# Side-chain changes at a nanobody interface with a Ruminococcus protein

The nanobody covered a patch where the end of a helix met neighboring loops on its target, a cyclic nucleotide-binding domain-containing protein from Ruminococcus. The surface combined small residues, polar groups and an exposed glutamate.

Target sequence: MKFTLTVKKKLSNVEFGAAEPCTNVSPDGSFEADSLPFARRDCNAYVRAWCEGHGLKMRTQKDWAKNMRTKALEKQVMVQNGDKPETYVFVLEG

Starting nanobody: QVQLQESGGGLVQPGGSLRLSCAASGTLSKFKILGWYRQAPGKERELVASIFNDGSTHYAESVEGRFTISRDNVKNTLYLQMNSLKPEDTAMYYCRDIVRGSWGQGTQVTVSS

Backbone model:
């Protein structure tokens, strides 16, 4: 089964930056997994490595939850970028 | 399992340059994220630079503009070009496969007059 992982920065309670592919997965963020549960497990590692590769220290994270409007699975991650707290949302579709 | 081997460290004067290499013993043809870390005496290991699968890069603020990370997928080798070296850059330098968590053995860089 084909899945896609993207990431967007939360700018405010109502505003997000552009969604971008998680290129640590592949150039367009696509990958294959046998099922959604396996894809979700693989993405936990991709999320951690994405944060680390950008010099972002993961502070807290929410489990994958379905966005009922878009039907995508989303994972909110709060990181420390130097002295600045930032929030990213990872979006798993497929 | 992939083994990583750093080389190219040494003693250099302030303002000098060094190029570190990290050779991989296994196939890294579908690399995810590769990075260089450093650890100075009494300090924690810190990320210096990373390179993503699409060629995009990230640098620690303290080295941006002076260091350049690159990789050669044919030779399966990661590089760190270090210019305008300062005494504060003195550390053991490690390469890492960030996704799998693999580390190299390290190469010492000493910047001293």
């Amino acid at each position: 089964m084909k899945f896609t992982l993207t990431v967007k920065k939360k700018l405010s309670n109502v505003e997000f930056g552009a969604a971008e592919p998680c290129t640590n997965v592949s150039p367009d963020g696509s990958f294959e997994a046998d099922s959604l549960p396996f894809a979700r497990r693989d993405c936990n590692a991709y999320v951690r490595a994405w944060c680390e590769g950008h010099g972002l220290k993961m502070r807290t994270q929410k489990d994958w939850a379905k966005n009922m409007r878009t039907k995508a699975l989303e994972k909110q991650v709060m990181v420390q970028n130097g002295d600045k707290p930032e929030t990213y949302v990872f979006v798993l579709e497929g | 399992q992939v083994q990583l081997q750093e080389s190219g460290g040494g003693l250099v004067q302030p303002g000098g340059s060094l190029r570190l290499s990290c050779a991989a013993s296994g196939t890294l043809s579908k690399f995810k994220i590769l990075g260089w870390y450093r650890q100075a005496p009494g300090k924690e290991r810190e990320l210096v630079a990373s390179i993503f699968n699409d060629g995009s890069t990230h640098y620690a603020e303290s080295v941006e503009g002076r260091f350049t990370i690159s990789r050669d997928n044919v030779k399966n080798t990661l590089y760190l070009q270090m210019n305008s070296l300062k005494p504060e850059d003195t550390a053991m330098y490690y390469c890492r496969d960030i996704v799998r968590g693999s580390w190299g053995q390290g190469t010492q860089v000493t910047v001293s007059s």

Numbering ran sequentially along each chain, without an antibody scheme. The target's helix presented A49, E52, G53 and H54, while its loops supplied T23, N24 and G55. Each variant was built on the baseline, the best design up to that point. All structures and outcomes here were computed, with the predicted interface judged in place of any measurement.

1. V99S changed a binder CDR3 valine that rested against target A49 and hydrogen-bonded through its backbone to target R48. It was predicted to improve binding and became the baseline. Serine only grazed A49 and the hydrogen bond was gone, so the contacts did not explain the gain.

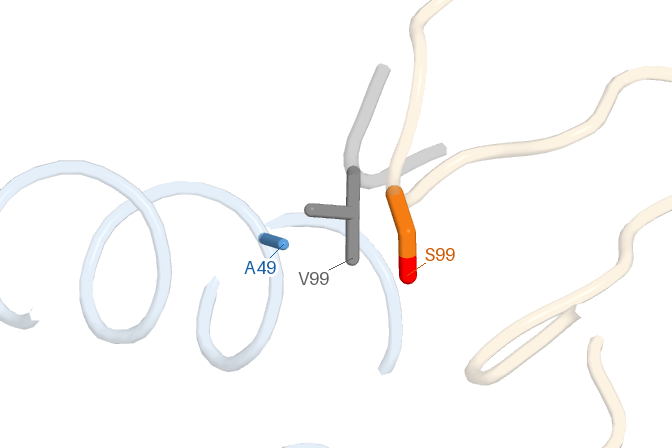
V99S near target A49, with the old side chain gray, the new one orange and target residues blue. These views use one predicted model apiece and draw its polar contacts as dashes; a bond that most other predictions lack is treated as absent in the text.

2. N53Q+H58Y altered the binder's CDR2, where N53 brushed target T23, and H58 lay against target H54 and G55 while hydrogen-bonding to the H54 backbone. Predicted affinity was about unchanged, and the baseline stayed. Glutamine bonded to the T23 backbone, while tyrosine kept the packing but lost histidine's bond. The two effects may have canceled.

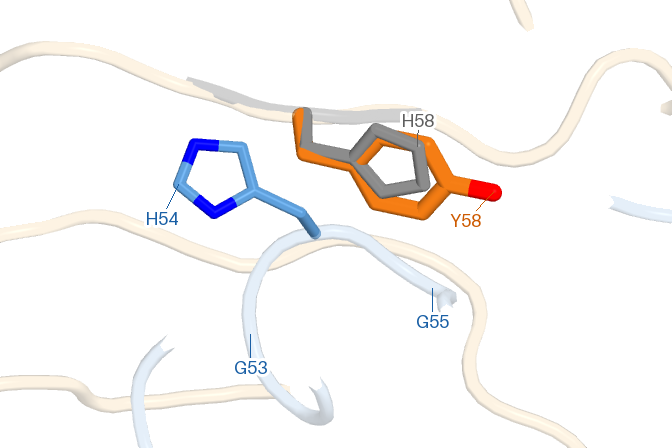
H58Y beside target G53, H54 and G55.

3. I33V+S50Q replaced the binder's CDR1 isoleucine, which touched target N24 and A49, and its CDR2 serine, which sat against target G53 and hydrogen-bonded to its backbone. The pair was predicted to be very damaging, and no reliable pose emerged. Glutamine may have been too long for such a close approach, though valine's reduced reach could also have mattered.

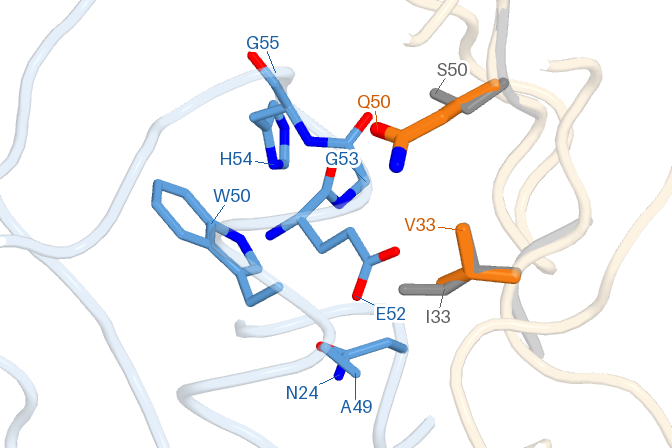
I33V+S50Q laid onto the earlier pose, with target N24, A49 and G53.

4. F52L swapped out the binder's CDR2 ring that lay across target N24, G53 and H54. Predicted affinity was far lower, and the model could not place the nanobody with confidence. A flat ring can lie closely over the backbone exposed at a glycine, and branched leucine probably could not reproduce that fit.

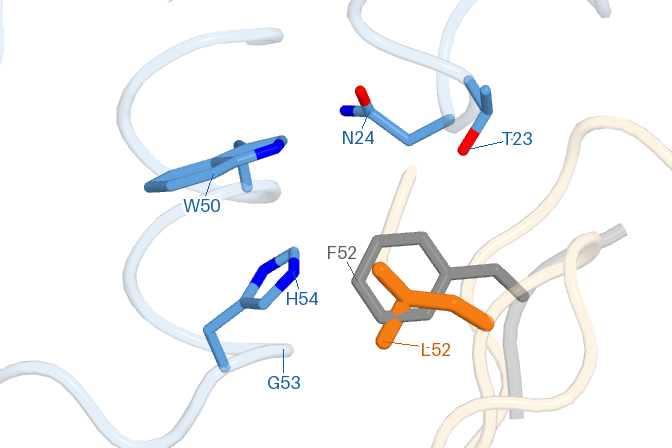
F52L with target N24, G53 and H54.

5. In I33L+D54P, the binder's I33 had contacted target N24 and A49, and its D54 had packed against and hydrogen-bonded to target T23. The combination was computed to be highly unfavorable, with an uncertain pose. Proline lacks aspartate's hydrogen-bonding side chain and could have distorted CDR2, but neither change was tested alone.

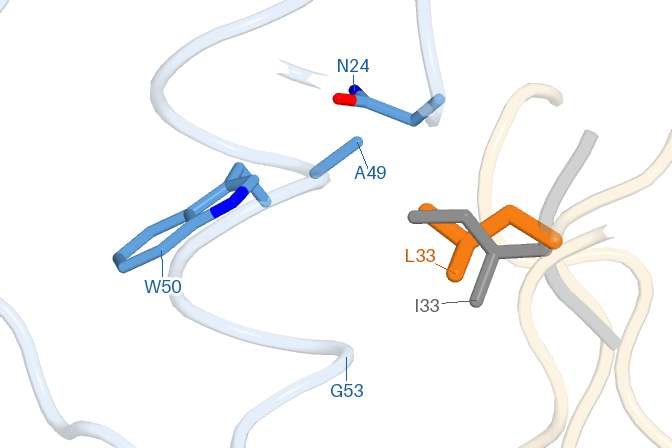
I33L laid onto the earlier pose, near target N24, A49 and G53.

6. K32Y+H58K changed the binder's CDR1 lysine against target N24 and its histidine against target H54 and G55. This variant was predicted to impair binding. Tyrosine hardly reached N24, and lysine at 58 still touched H54 but lost both the backbone bond and G55. Thinner contact at the two sites was a plausible cause.

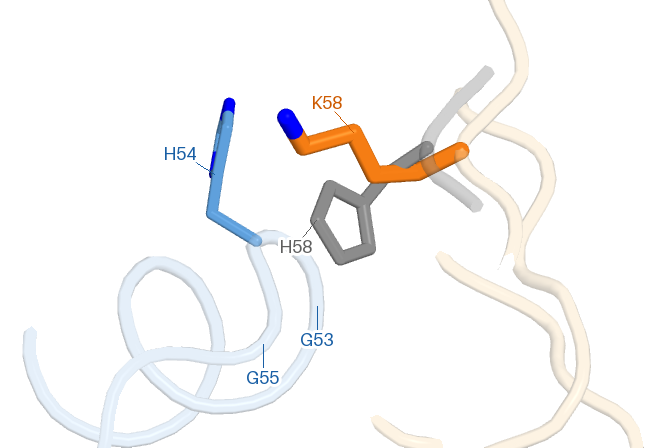
H58K next to target G53, H54 and G55.

7. F52Y added a hydroxyl to the binder's ring covering target N24, G53 and H54. Even this addition was predicted to impair binding severely, leaving no trustworthy pose. Aromatic character alone seemed insufficient, perhaps because the ring's tip had no room or polar partner for a hydroxyl.

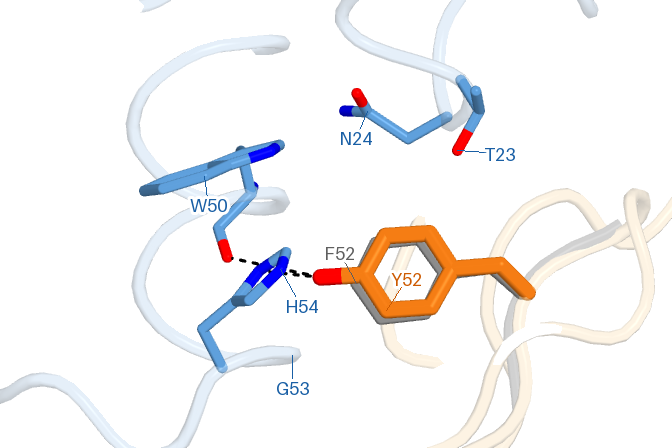
F52Y among target N24, W50, G53 and H54.

8. S50N+F52I changed two binder residues on target G53: the serine bonded to its backbone, and the ring that also reached N24 and H54. Predicted affinity was much lower, and the pose was unresolved. A bulkier residue at 50 or the missing ring could each have been responsible.

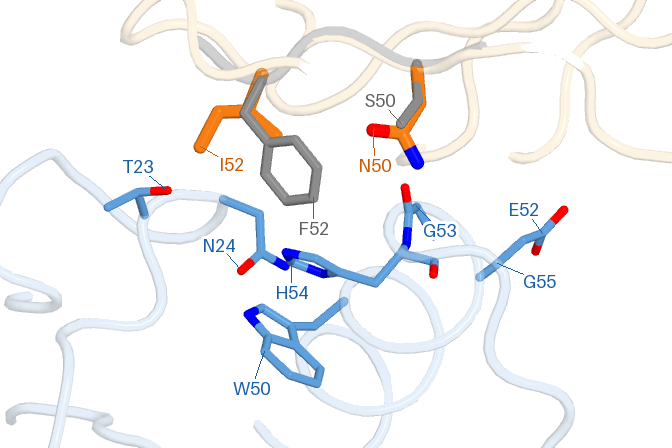
S50N+F52I laid onto the earlier pose, with target N24, G53 and H54.

9. I33Y+D54Y put tyrosines where the binder's I33 met target N24 and A49 and its D54 bonded to target T23. The result was computed to be strongly unfavorable, with no dependable placement. Two large rings may have crowded the interface, although their effects could not be separated.

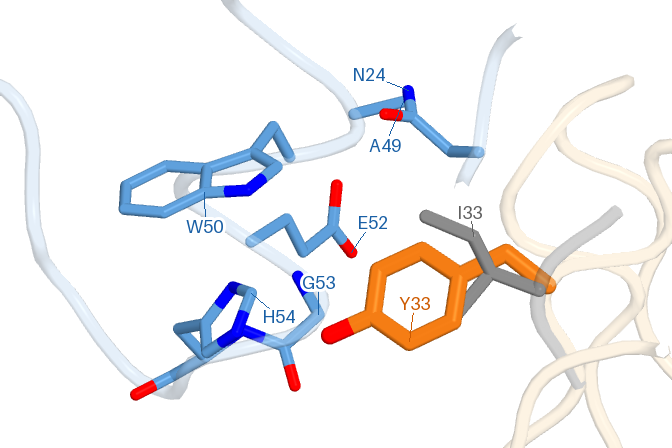
I33Y laid onto the earlier pose, beside target N24, A49 and G53.

10. S50V removed the binder hydroxyl that bonded to the backbone of target G53. On its own, it was predicted to be severely damaging, and no convincing pose was found. Valine is branched and its side chain cannot hydrogen-bond. Together with the glutamine and asparagine variants, this suggested a site needing both small size and polarity.

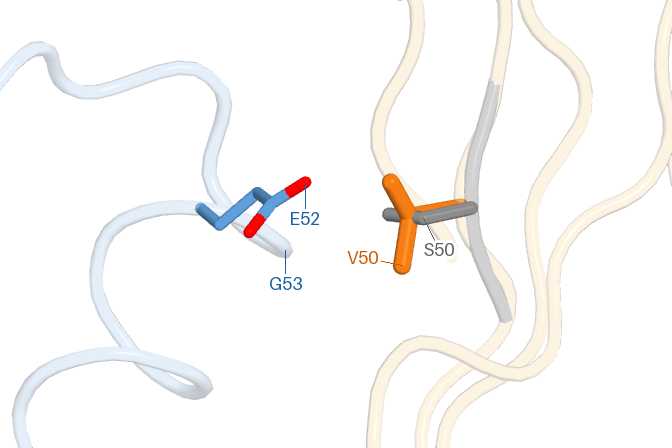
S50V laid onto the earlier pose, near target E52 and G53.

11. I33K+R96Q replaced the binder's isoleucine on target N24 and A49 and the CDR3 arginine that formed a salt bridge with target E52. Predicted affinity fell sharply, and the binding arrangement was uncertain. The pair put a charge in a packing position and removed one from the salt bridge, and either could have been costly.

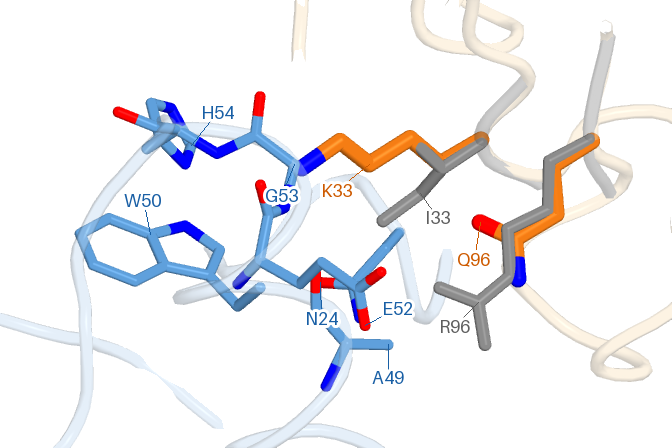
I33K+R96Q laid onto the earlier pose, with target N24, A49 and E52.

12. I98T altered a binder CDR3 residue that rested on target A49 and E52. The change was computed to be unfavorable, and its pose remained in doubt. Smaller, more polar threonine probably covered alanine's methyl group and the glutamate's carbon stem less well.

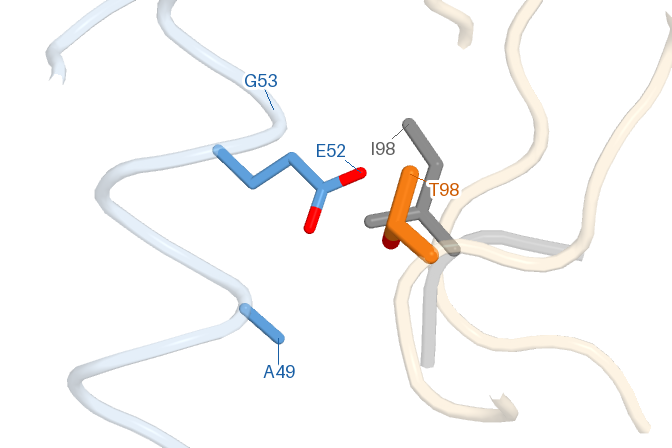
I98T beside target A49, E52 and G53.

13. K32G+R96K changed the binder's lysine against target N24 and its arginine paired with target E52. The combination was predicted to be advantageous and became the baseline, retaining V99S. Lysine at 96 preserved the salt bridge, while glycine scarcely touched N24. Glycine might have let CDR1 settle more comfortably, but the contacts offered no clear explanation, and neither change could be credited alone.

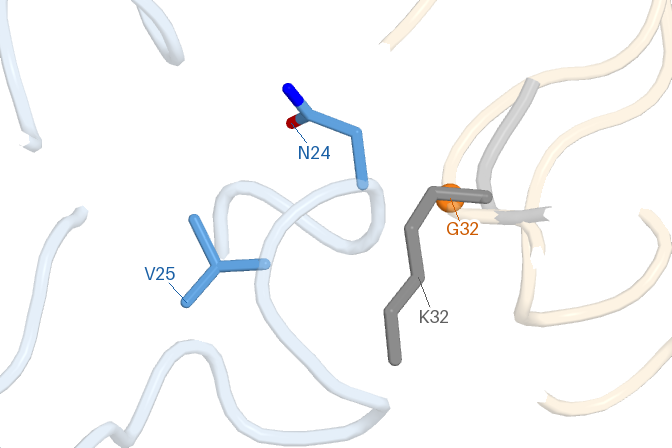
K32G near target N24 and V25.

14. N53Y+H58S replaced the binder's asparagine that skimmed target T23 and its histidine that engaged target H54 and G55. Predicted affinity was far lower. Tyrosine found no lasting contact, and serine only brushed target G53 and H54. The likely problem was losing histidine's packing and hydrogen bond with nothing gained in exchange.

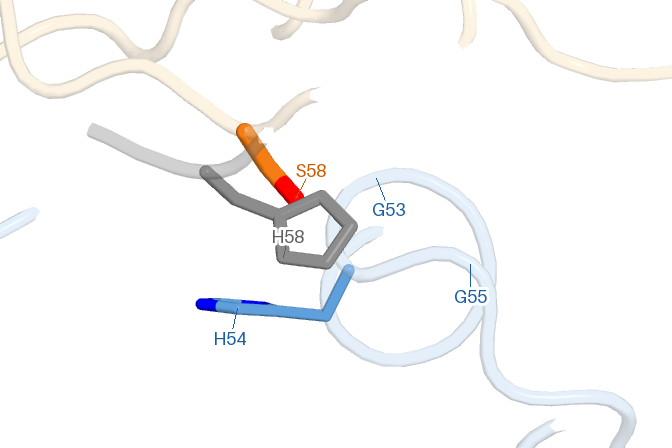
H58S with target G53, H54 and G55.

15. G32S+F52V changed the binder's glycine, in faint contact with target N24, and its phenylalanine, which in this baseline covered target G53 and H54. The pair was predicted to impair binding greatly. Serine packed against N24 and bonded to its backbone, but valine touched only target T23. Uncovering the helix end probably outweighed the new bond, consistent with the other replacements of F52.

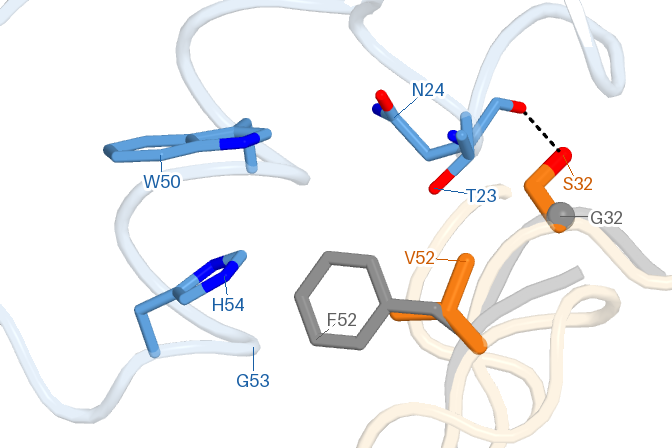
G32S+F52V among target T23, N24, G53 and H54.

16. I33L+N53T changed the binder's isoleucine, by then touching target N24, A49 and G53, and the asparagine at the fringe of target T23. It was predicted to improve binding and became the baseline. Leucine kept N24 and G53 but left A49. Threonine hydrogen-bonded to the T23 backbone through both its own backbone and its side chain, and nestled against target T23, N24, S26 and P27. Binder F52 gained contact with T23 and D54 with P27, while H58 lost G55. A closer fit to this loop plausibly drove the gain, though threonine was never tested alone. Leucine's presence here also pointed to D54P as the likelier problem in variant 5.

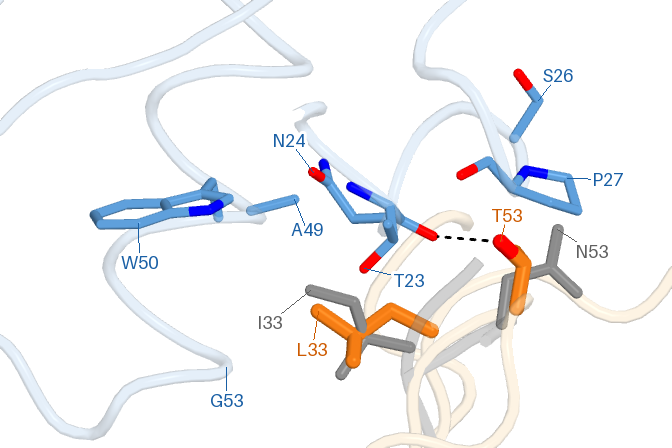
I33L+N53T with target T23, N24, S26, P27, A49 and G53.

The best design overall carried K32G+I33L+N53T+R96K+V99S. Its predicted binding was far better than the start's, with moderate confidence in the modelled interface.

Final nanobody: QVQLQESGGGLVQPGGSLRLSCAASGTLSKFGLLGWYRQAPGKERELVASIFTDGSTHYAESVEGRFTISRDNVKNTLYLQMNSLKPEDTAMYYCKDISRGSWGQGTQVTVSS

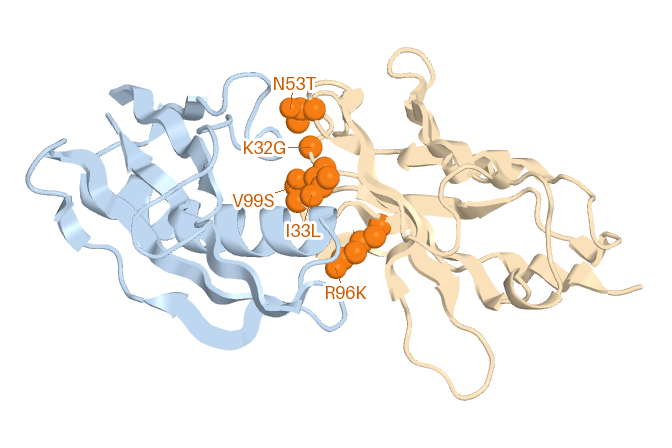
The final complex, with the target pale blue, the binder pale orange and side chains differing from the start as orange spheres.

For this target, the predictions favored close cover of the helix end around G53 and H54. On the binder, that meant phenylalanine at 52, a small hydrogen-bonding serine at 50, and histidine or possibly tyrosine at 58. Leucine or isoleucine at 33 and isoleucine at 98 supplied nonpolar packing, joined by framework L47. Target E52 was met by a positive charge at binder position 96 and a hydrogen bond from framework Y37. The target's loop from T23 to P27 suited compact, polar threonine at 53 beside aspartate at 54, while positions 32 and 99 needed little side chain.

The clearest things to avoid, by these predictions, were replacing binder F52, even with tyrosine, putting valine at 50, and trading I98 for threonine. Paired changes gave less certain warnings against amides at 50, lysine or tyrosine at 33, proline or tyrosine at 54, lysine or serine at 58, and removing the charge at 96.